The target is a bacterial DNA-binding protein of the helix-turn-helix type, possibly just one domain of it, and the binder is a nanobody. Every structure here was modeled, so read each effect on binding as a prediction rather than a measurement.

Target sequence: MEQELIFKNRIRMWRAEKRISQGELAELVGVSRQTISSIENLQFCPSARLALLICVALEKSFEEVFYFDLEQSLSNKRKTKLLLEEQKE

Starting nanobody: EVQLVESGGGLVQPGGSLRLSCTTSTSLSSIPYMGWYRQAPGKQRELVASITRSKYTRYADSMKGRFTISRDNARNTVFLEMNNLTTEDTAVYYCNARLIGPALLFEEYWGQGTQVTVSS

Predicted starting complex, target first:
């Protein structure tokens, strides 16, 4: 039950490197500019299909664009471990 | 594959106007992005203007109000109207297309370029 995995992306960074706008990326992958903005701001998690199309448009591997924030995920695991240790006794 | 052929360049006096054309070998209506870029000798290639399939346009700040990009899907042609030209606009102008192709790869195509020379 690890709902606390923090899913993030580097779309803004790779878009800037490629020098393309949110609107241009949206047109390439067939969504609205607002959809791209929401994904960048972590307000919307894209479907796998859309995430892969974004990676194709940016010419990056999935792992170069999308990732779990391991530091924050590990912190949550430590908190869960501490709670379990408190209940042992 | 998309082939791009530019035309309309030439020699023009300062203050003059030119209209550049870029004809695509495939249906323009299926190409999500078209752009005009330019490169002066010893300089890096820079964006001049771009237009998407939905006709959203973008212009480099230095072209403010002087240049207009448009697309005519029926003629498979993208235009760049250039007005009030100065010697700083002397460059080779390139047409650019970007799309995700049927093999699901990003594809970028360039024309051979057309020379614009603004006489001093």
């Amino acid at each position: 039950m690890e709902q606390e995995l923090i899913f993030k992306n580097r779309i803004r960074m790779w878009r800037a490197e490629k020098r393309i706008s949110q609107g241009e990326l949206a047109e390439l992958v067939g969504v609205s500019r607002q959809t791209i903005s929401s994904i960048e701001n972590l307000q919307f998690c894209p479907s796998a299909r859309l995430a892969l199309l974004i990676c194709v448009a940016l010419e990056k591997s999935f792992e170069e664009v999308f990732y779990f924030d391991l530091e924050q995920s590990l912190s949550n695991k430590r908190k869960t471990k501490l709670l379990l240790e408190e209940q042992k006794e | 594959e998309v082939q791009l052929v530019e035309s309309g360049g030439g020699l023009v006096q300062p203050g003059g106007s030119l209209r550049l054309s870029c004809t695509t070998s495939t249906s323009l209506s299926s190409i999500p992005y078209m752009g005009w870029y330019r490169q002066a000798p010893g300089k890096q290639r820079e964006l001049v203007a771009s237009i998407t399939r939905s006709k959203y346009t973008r212009y480099a700040d230095s072209m403010k109000g002087r240049f207009t990009i448009s697309r005519d899907n029926a003629r498979n042609t993208v235009f760049l109207e250039m007005n009030n030209l100065t010697t700083e606009d002397t460059a080779v102008y390139y047409c650019n297309a970007r799309l995700i192709g049927p093999a699901l790869l990003f594809e970028e195509y360039w024309g051979q370029g057309t020379q614009v020379t603004v006489s001093s």

The target's site comprised helical residues K18, E24, E27, L28, V29, L53, V56 and A57, plus loop residues R19, I20, S21 and E59. Numbering runs sequentially along each chain, with no antibody scheme. Changes are always in the nanobody, and each was made on the incumbent, the best design up to that point.

## Round 1: S54Y

S54, in CDR2, hydrogen-bonded to target E27. The predicted effect of S54Y on binding was strongly unfavorable, and the starting design stayed. The variant had no reliable pose to inspect, but a bulky ring probably could not put its hydroxyl where serine's short side chain had.

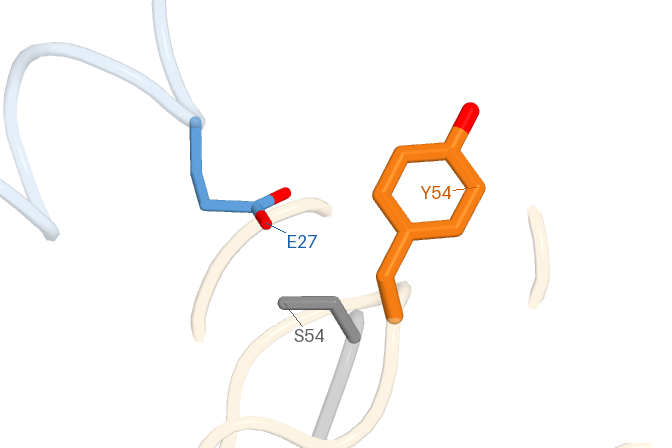
S54Y beside target E27, with the old side chain gray, the new one orange and target residues blue. The close-ups each come from a single predicted structure, whose polar contacts are dashed; the description keeps to bonds found in a majority of the models.

## Round 2: T52K+I100V

T52 in CDR2 rested against target E27, and I100 in CDR3 against target V56 and A57. With this pair introduced, predicted binding declined sharply, and no convincing complex emerged. Lysine might have been too long despite its complementary charge, or valine too short to cover the hydrophobic patch.

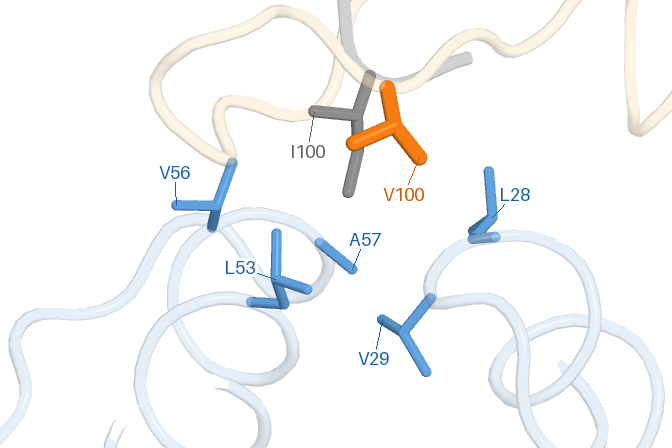
I100V laid onto the earlier pose, with target L28, V29, L53, V56 and A57.

## Round 3: S54D+F106R

S54 had its hydrogen bond to target E27, while F106 in CDR3 lay against target K18, A57 and E59. Following S54D+F106R, the nanobody was expected to bind far less tightly. Its placement was uncertain. Aspartate could have repelled E27 and arginine could have repelled K18, but their effects were not separable.

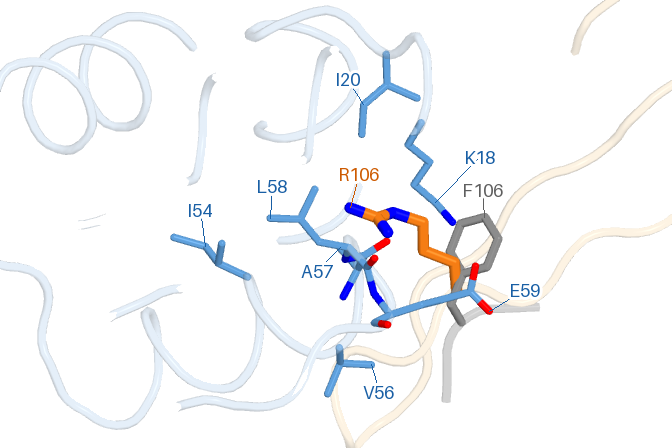
F106R superimposed on the earlier pose, near target K18, V56, A57 and E59.

## Round 4: P32M+R53Q

P32 in CDR1 contacted target E27 and L28, and R53 in CDR2 formed a salt bridge with that same glutamate. The pair was predicted to be very unfavorable and gave no dependable pose. Losing proline's rigidity or arginine's charge could each have been responsible.

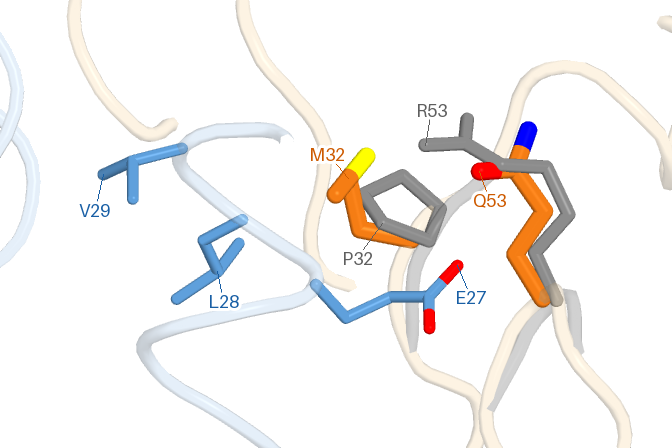
P32M+R53Q overlaid on the earlier pose, with target E27, L28 and V29.

## Round 5: Y56G+L105R

Y56 in CDR2 made no consistent contact, and L105 in CDR3 only grazed target V56. When both changes went in, predicted binding improved, making this the new incumbent. G56 still had no stable partner and R105 still only brushed target V56, so the contacts did not explain the gain.

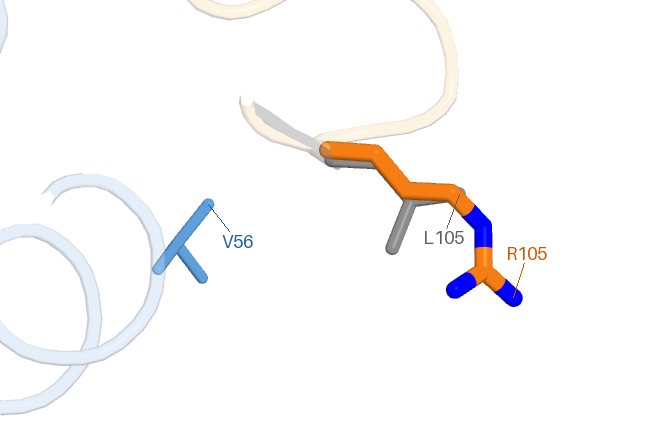
L105R next to target V56.

## Round 6: Y33R+L99V

Y33 in CDR1 leaned on target E24, while L99 in CDR3 just reached target L28. The resulting nanobody was predicted to bind much more weakly than the incumbent and could not be placed with confidence. Arginine's charge may have been a poor substitute for a flat ring, or branched valine may have disturbed CDR3.

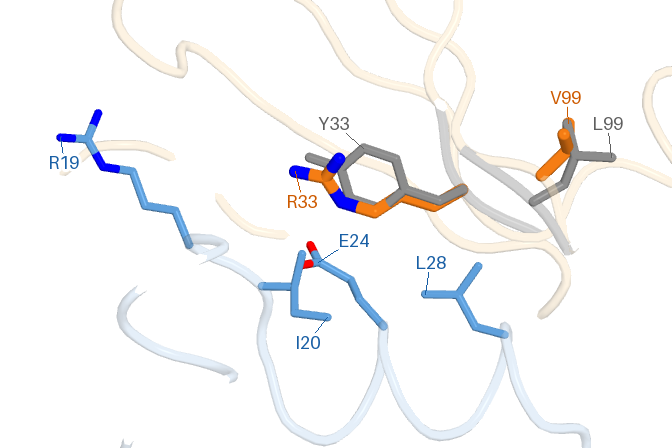
Y33R+L99V laid onto the earlier pose, with target R19, I20, E24 and L28.

## Round 7: R98G+F106Y

R98 in CDR3 skimmed target R19, I20 and L28, and F106 sat against target K18, A57 and E59. The pair had essentially no predicted effect, so it was not kept.

G98 retained only a faint contact with target L28. Y106 traded target A57 for L28, and the nanobody's R53 gained packing against target E27. Arginine seemed dispensable at 98, although opposing effects could have canceled.

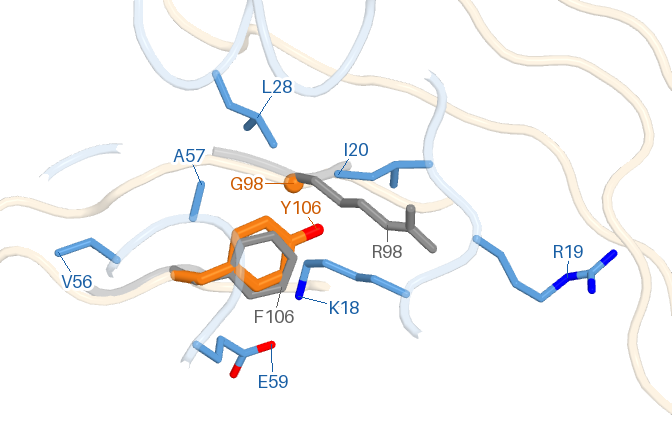
F106Y+R98G among target K18, R19, I20, L28, V56, A57 and E59.

## Round 8: S50K+L99V

S50 had no persistent contact, and L99 lightly touched target L28. With S50K+L99V in the incumbent, modeled binding fell steeply.

K50 formed a salt bridge with target E24 and V99 still grazed target L28, but the nanobody's S54 lost the backbone hydrogen bond it had been making to target E27. Accommodating lysine may have shifted CDR2, so that a new salt bridge came at too high a price. L99V, also present in round 6, remained a suspect too.

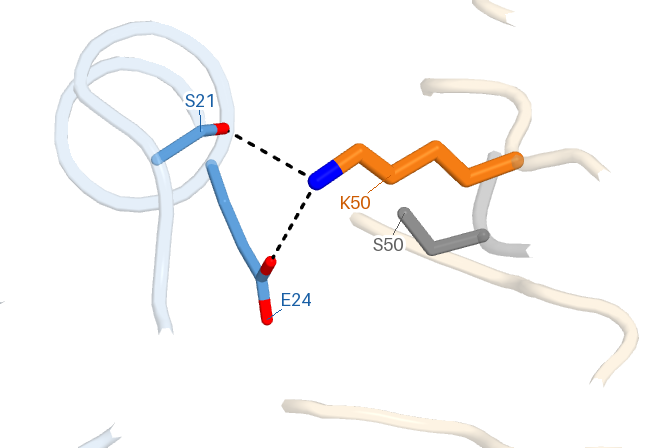
S50K with target S21 and E24.

## Round 9: S54Y+R98Y

S54 held target E27 through both backbone and side chain, whereas R98 had only glancing contacts with target R19, I20 and L28. After these changes, the nanobody was expected to bind far less tightly, with no credible pose. S54Y alone had done similar damage in round 1, so little could be learned about R98Y.

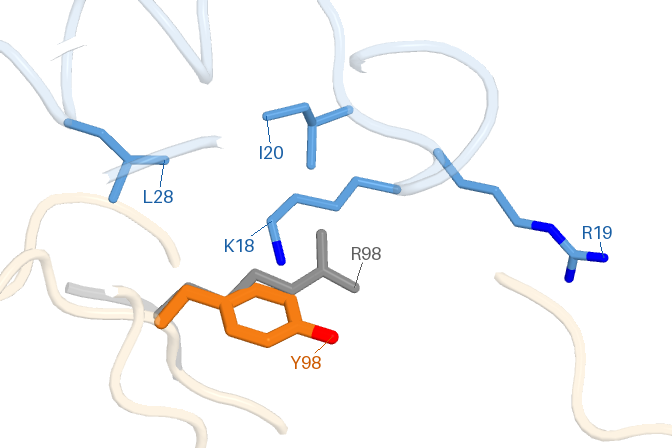
R98Y superimposed on the earlier pose, with target K18, R19, I20 and L28.

## Round 10: T52N

T52 nestled against target E27. Taken alone, T52N was strongly unfavorable in the prediction and left the pose unresolved. Asparagine is similar in size but lacks threonine's branched shape, methyl and hydroxyl, which suggested that this spot needed a precise fit.

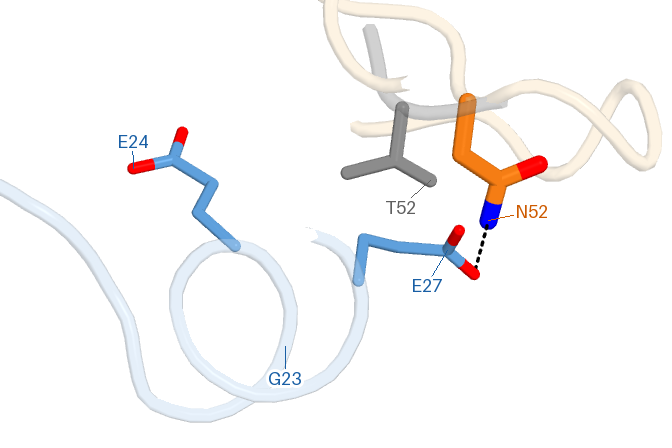
T52N near target G23, E24 and E27.

## Round 11: F106L

F106 contacted target K18, A57 and E59. When leucine replaced it, predicted binding improved, and F106L joined the incumbent.

L106 packed against target L28 and E59, no longer engaging K18 or A57 in this model. Y106 had also reached L28 without a net gain in round 7, so the advantage may have come from a smaller, more adaptable hydrophobic side chain.

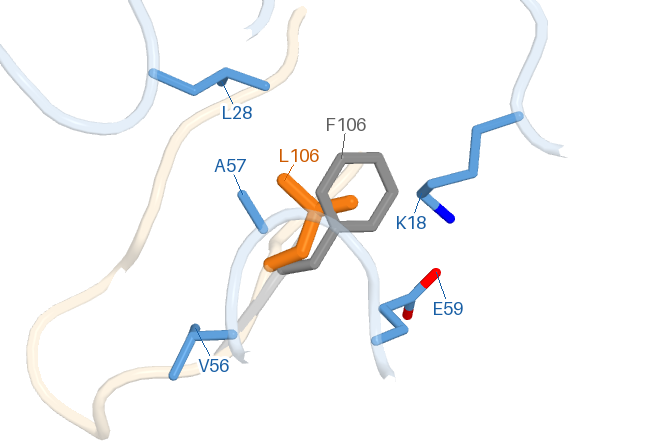
F106L among target K18, L28, V56, A57 and E59.

## Round 12: K55G

K55 in CDR2 had no lasting contact with the target. Following K55G, the nanobody was predicted to bind about as tightly as the incumbent, which stayed. Glycine found no partner either, so this side chain probably contributed little despite being next to S54.

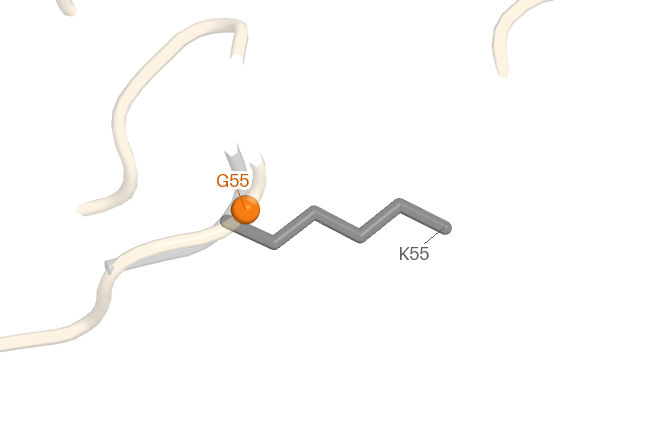
K55G, with no target residue close enough to be drawn.

## Round 13: Y33W+S54G

Y33 rested on target E24, and S54 hydrogen-bonded to target E27 through backbone and side chain. The computed effect of this pair was heavily unfavorable.

W33 kept the packing and added a hydrogen bond to target E24, while G54 kept only the backbone bond to target E27. Losing the serine hydroxyl would fit the other results at 54, though tryptophan's bulk could also have hurt.

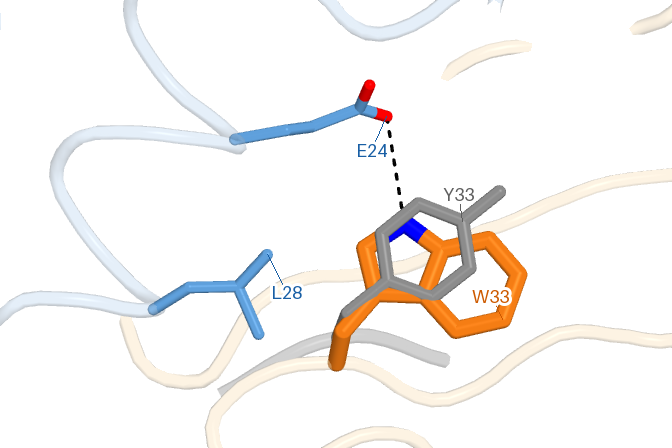
Y33W with target E24 and L28.

## Round 14: R98K+L104V

R98 brushed target K18, I20 and L28, and L104 in CDR3 made marginal contact with target V56. With both changes introduced, predicted binding improved, and they were carried forward.

V104 now packed properly against target V56, while K98 only skimmed target L28. Closer hydrophobic contact was a plausible reason, as was withdrawing a positive charge from target K18, but neither change was tried alone.

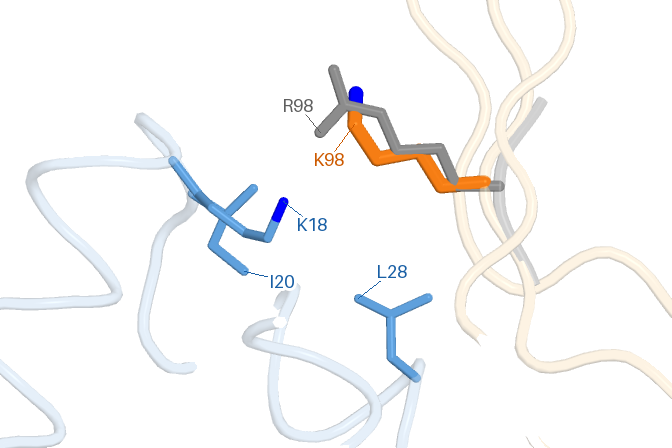
R98K near target K18, I20 and L28.

## Round 15: T52I+L106R

In the incumbent, T52 lay against target E24 and E27, and L106 against target L28, A57 and E59. The double variant was expected to bind much less tightly.

I52 kept the same partners but had no hydroxyl to offer them. R106 made a salt bridge with target E59 and a hydrogen bond to the backbone of target A57, yet it left L28 and brought its charge close to K18. Repulsion, lost hydrophobic packing or a greasy group between glutamates may have outweighed the new bonds.

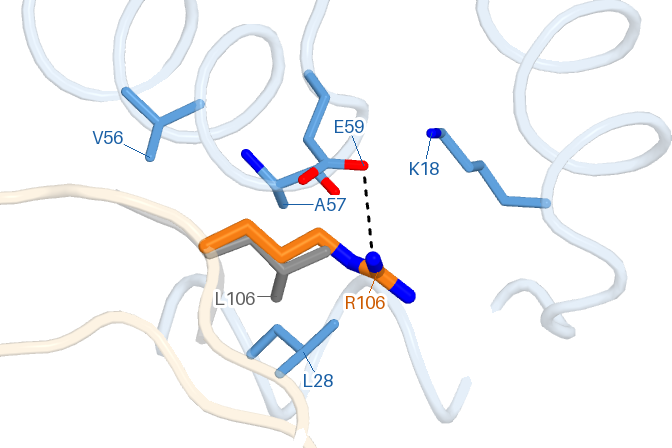
L106R among target K18, L28, V56, A57 and E59.

## Round 16: I100Y

I100 covered target V56 and A57. I100Y was predicted to be highly unfavorable, and no trustworthy pose resulted. A long aromatic side chain with a polar tip was probably a poor match for a nonpolar patch that accommodated isoleucine.

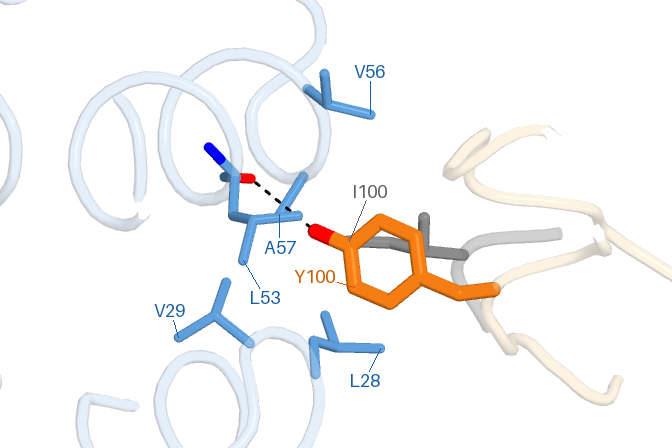
I100Y overlaid on the earlier pose, with target L28, V29, L53, V56 and A57.

## Round 17: L99F

L99 made only slight contact with target L28. When phenylalanine was introduced, predicted binding held roughly steady, and the change was not adopted. F99 touched L28 just as lightly, and the nanobody's I100 lost its packing on target A57. The extra bulk apparently bought no useful contact.

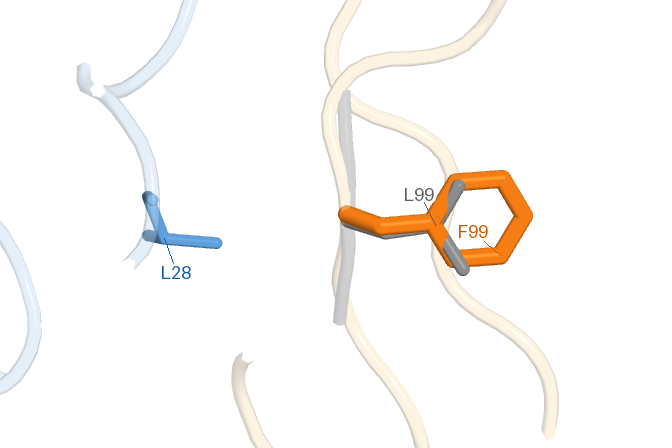
L99F beside target L28.

## The overall best design

The round 14 design finished on top, carrying Y56G+R98K+L104V+L105R+F106L. It had a confidently modeled interface and was predicted to bind far better than the start.

Final nanobody: EVQLVESGGGLVQPGGSLRLSCTTSTSLSSIPYMGWYRQAPGKQRELVASITRSKGTRYADSMKGRFTISRDNARNTVFLEMNNLTTEDTAVYYCNAKLIGPAVRLEEYWGQGTQVTVSS

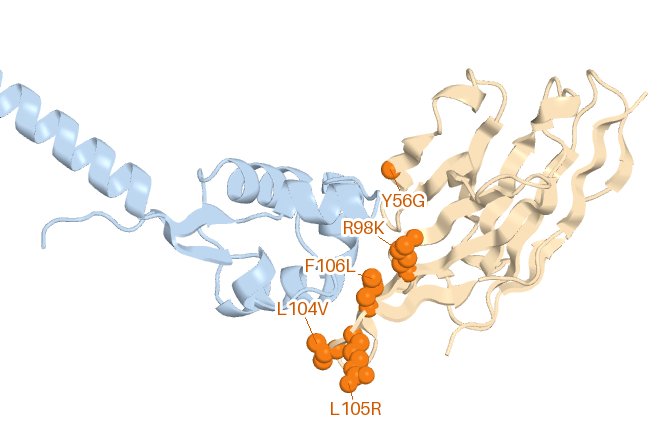
The final complex, with the target pale blue, the nanobody pale orange and side chains that differ from the start as orange spheres.

## What this target wants

At target E24 and E27, the predictions favored keeping the original CDR1 and CDR2 contacts. The nanobody's P32 packed against target E27 and L28, Y33 against E24, and T52 against both glutamates. R53 and S54 hydrogen-bonded to target E27 in the final model, and S50 to E24. The nanobody's R58, never varied, formed a salt bridge with target E24 and bonded to the backbone of R19. Small hydroxyl side chains looked best at 52 and 54, since every variant replacing either scored much worse. The case for P32, Y33, S50 and R53 rested only on paired changes.

On the hydrophobic side, the predictions favored medium-sized aliphatic residues in CDR3: I100 on target V56 and A57, V104 on target V56, and L106 on target L28, A57 and E59. Leucine at 106 was the only improvement isolated to a single change. Nanobody positions 55, 56, 98 and 105 made little contact and looked more permissive.

The predictions argued against tyrosine at 54 or 100 and asparagine at 52. Less directly, they disfavored aspartate at 54, valine at 99 and arginine at 106 near target K18. Adding positive charge near the target's glutamates was not enough either: every variant with a new lysine or arginine at 33, 50, 52 or 106 was predicted to bind much more weakly, even when a salt bridge formed.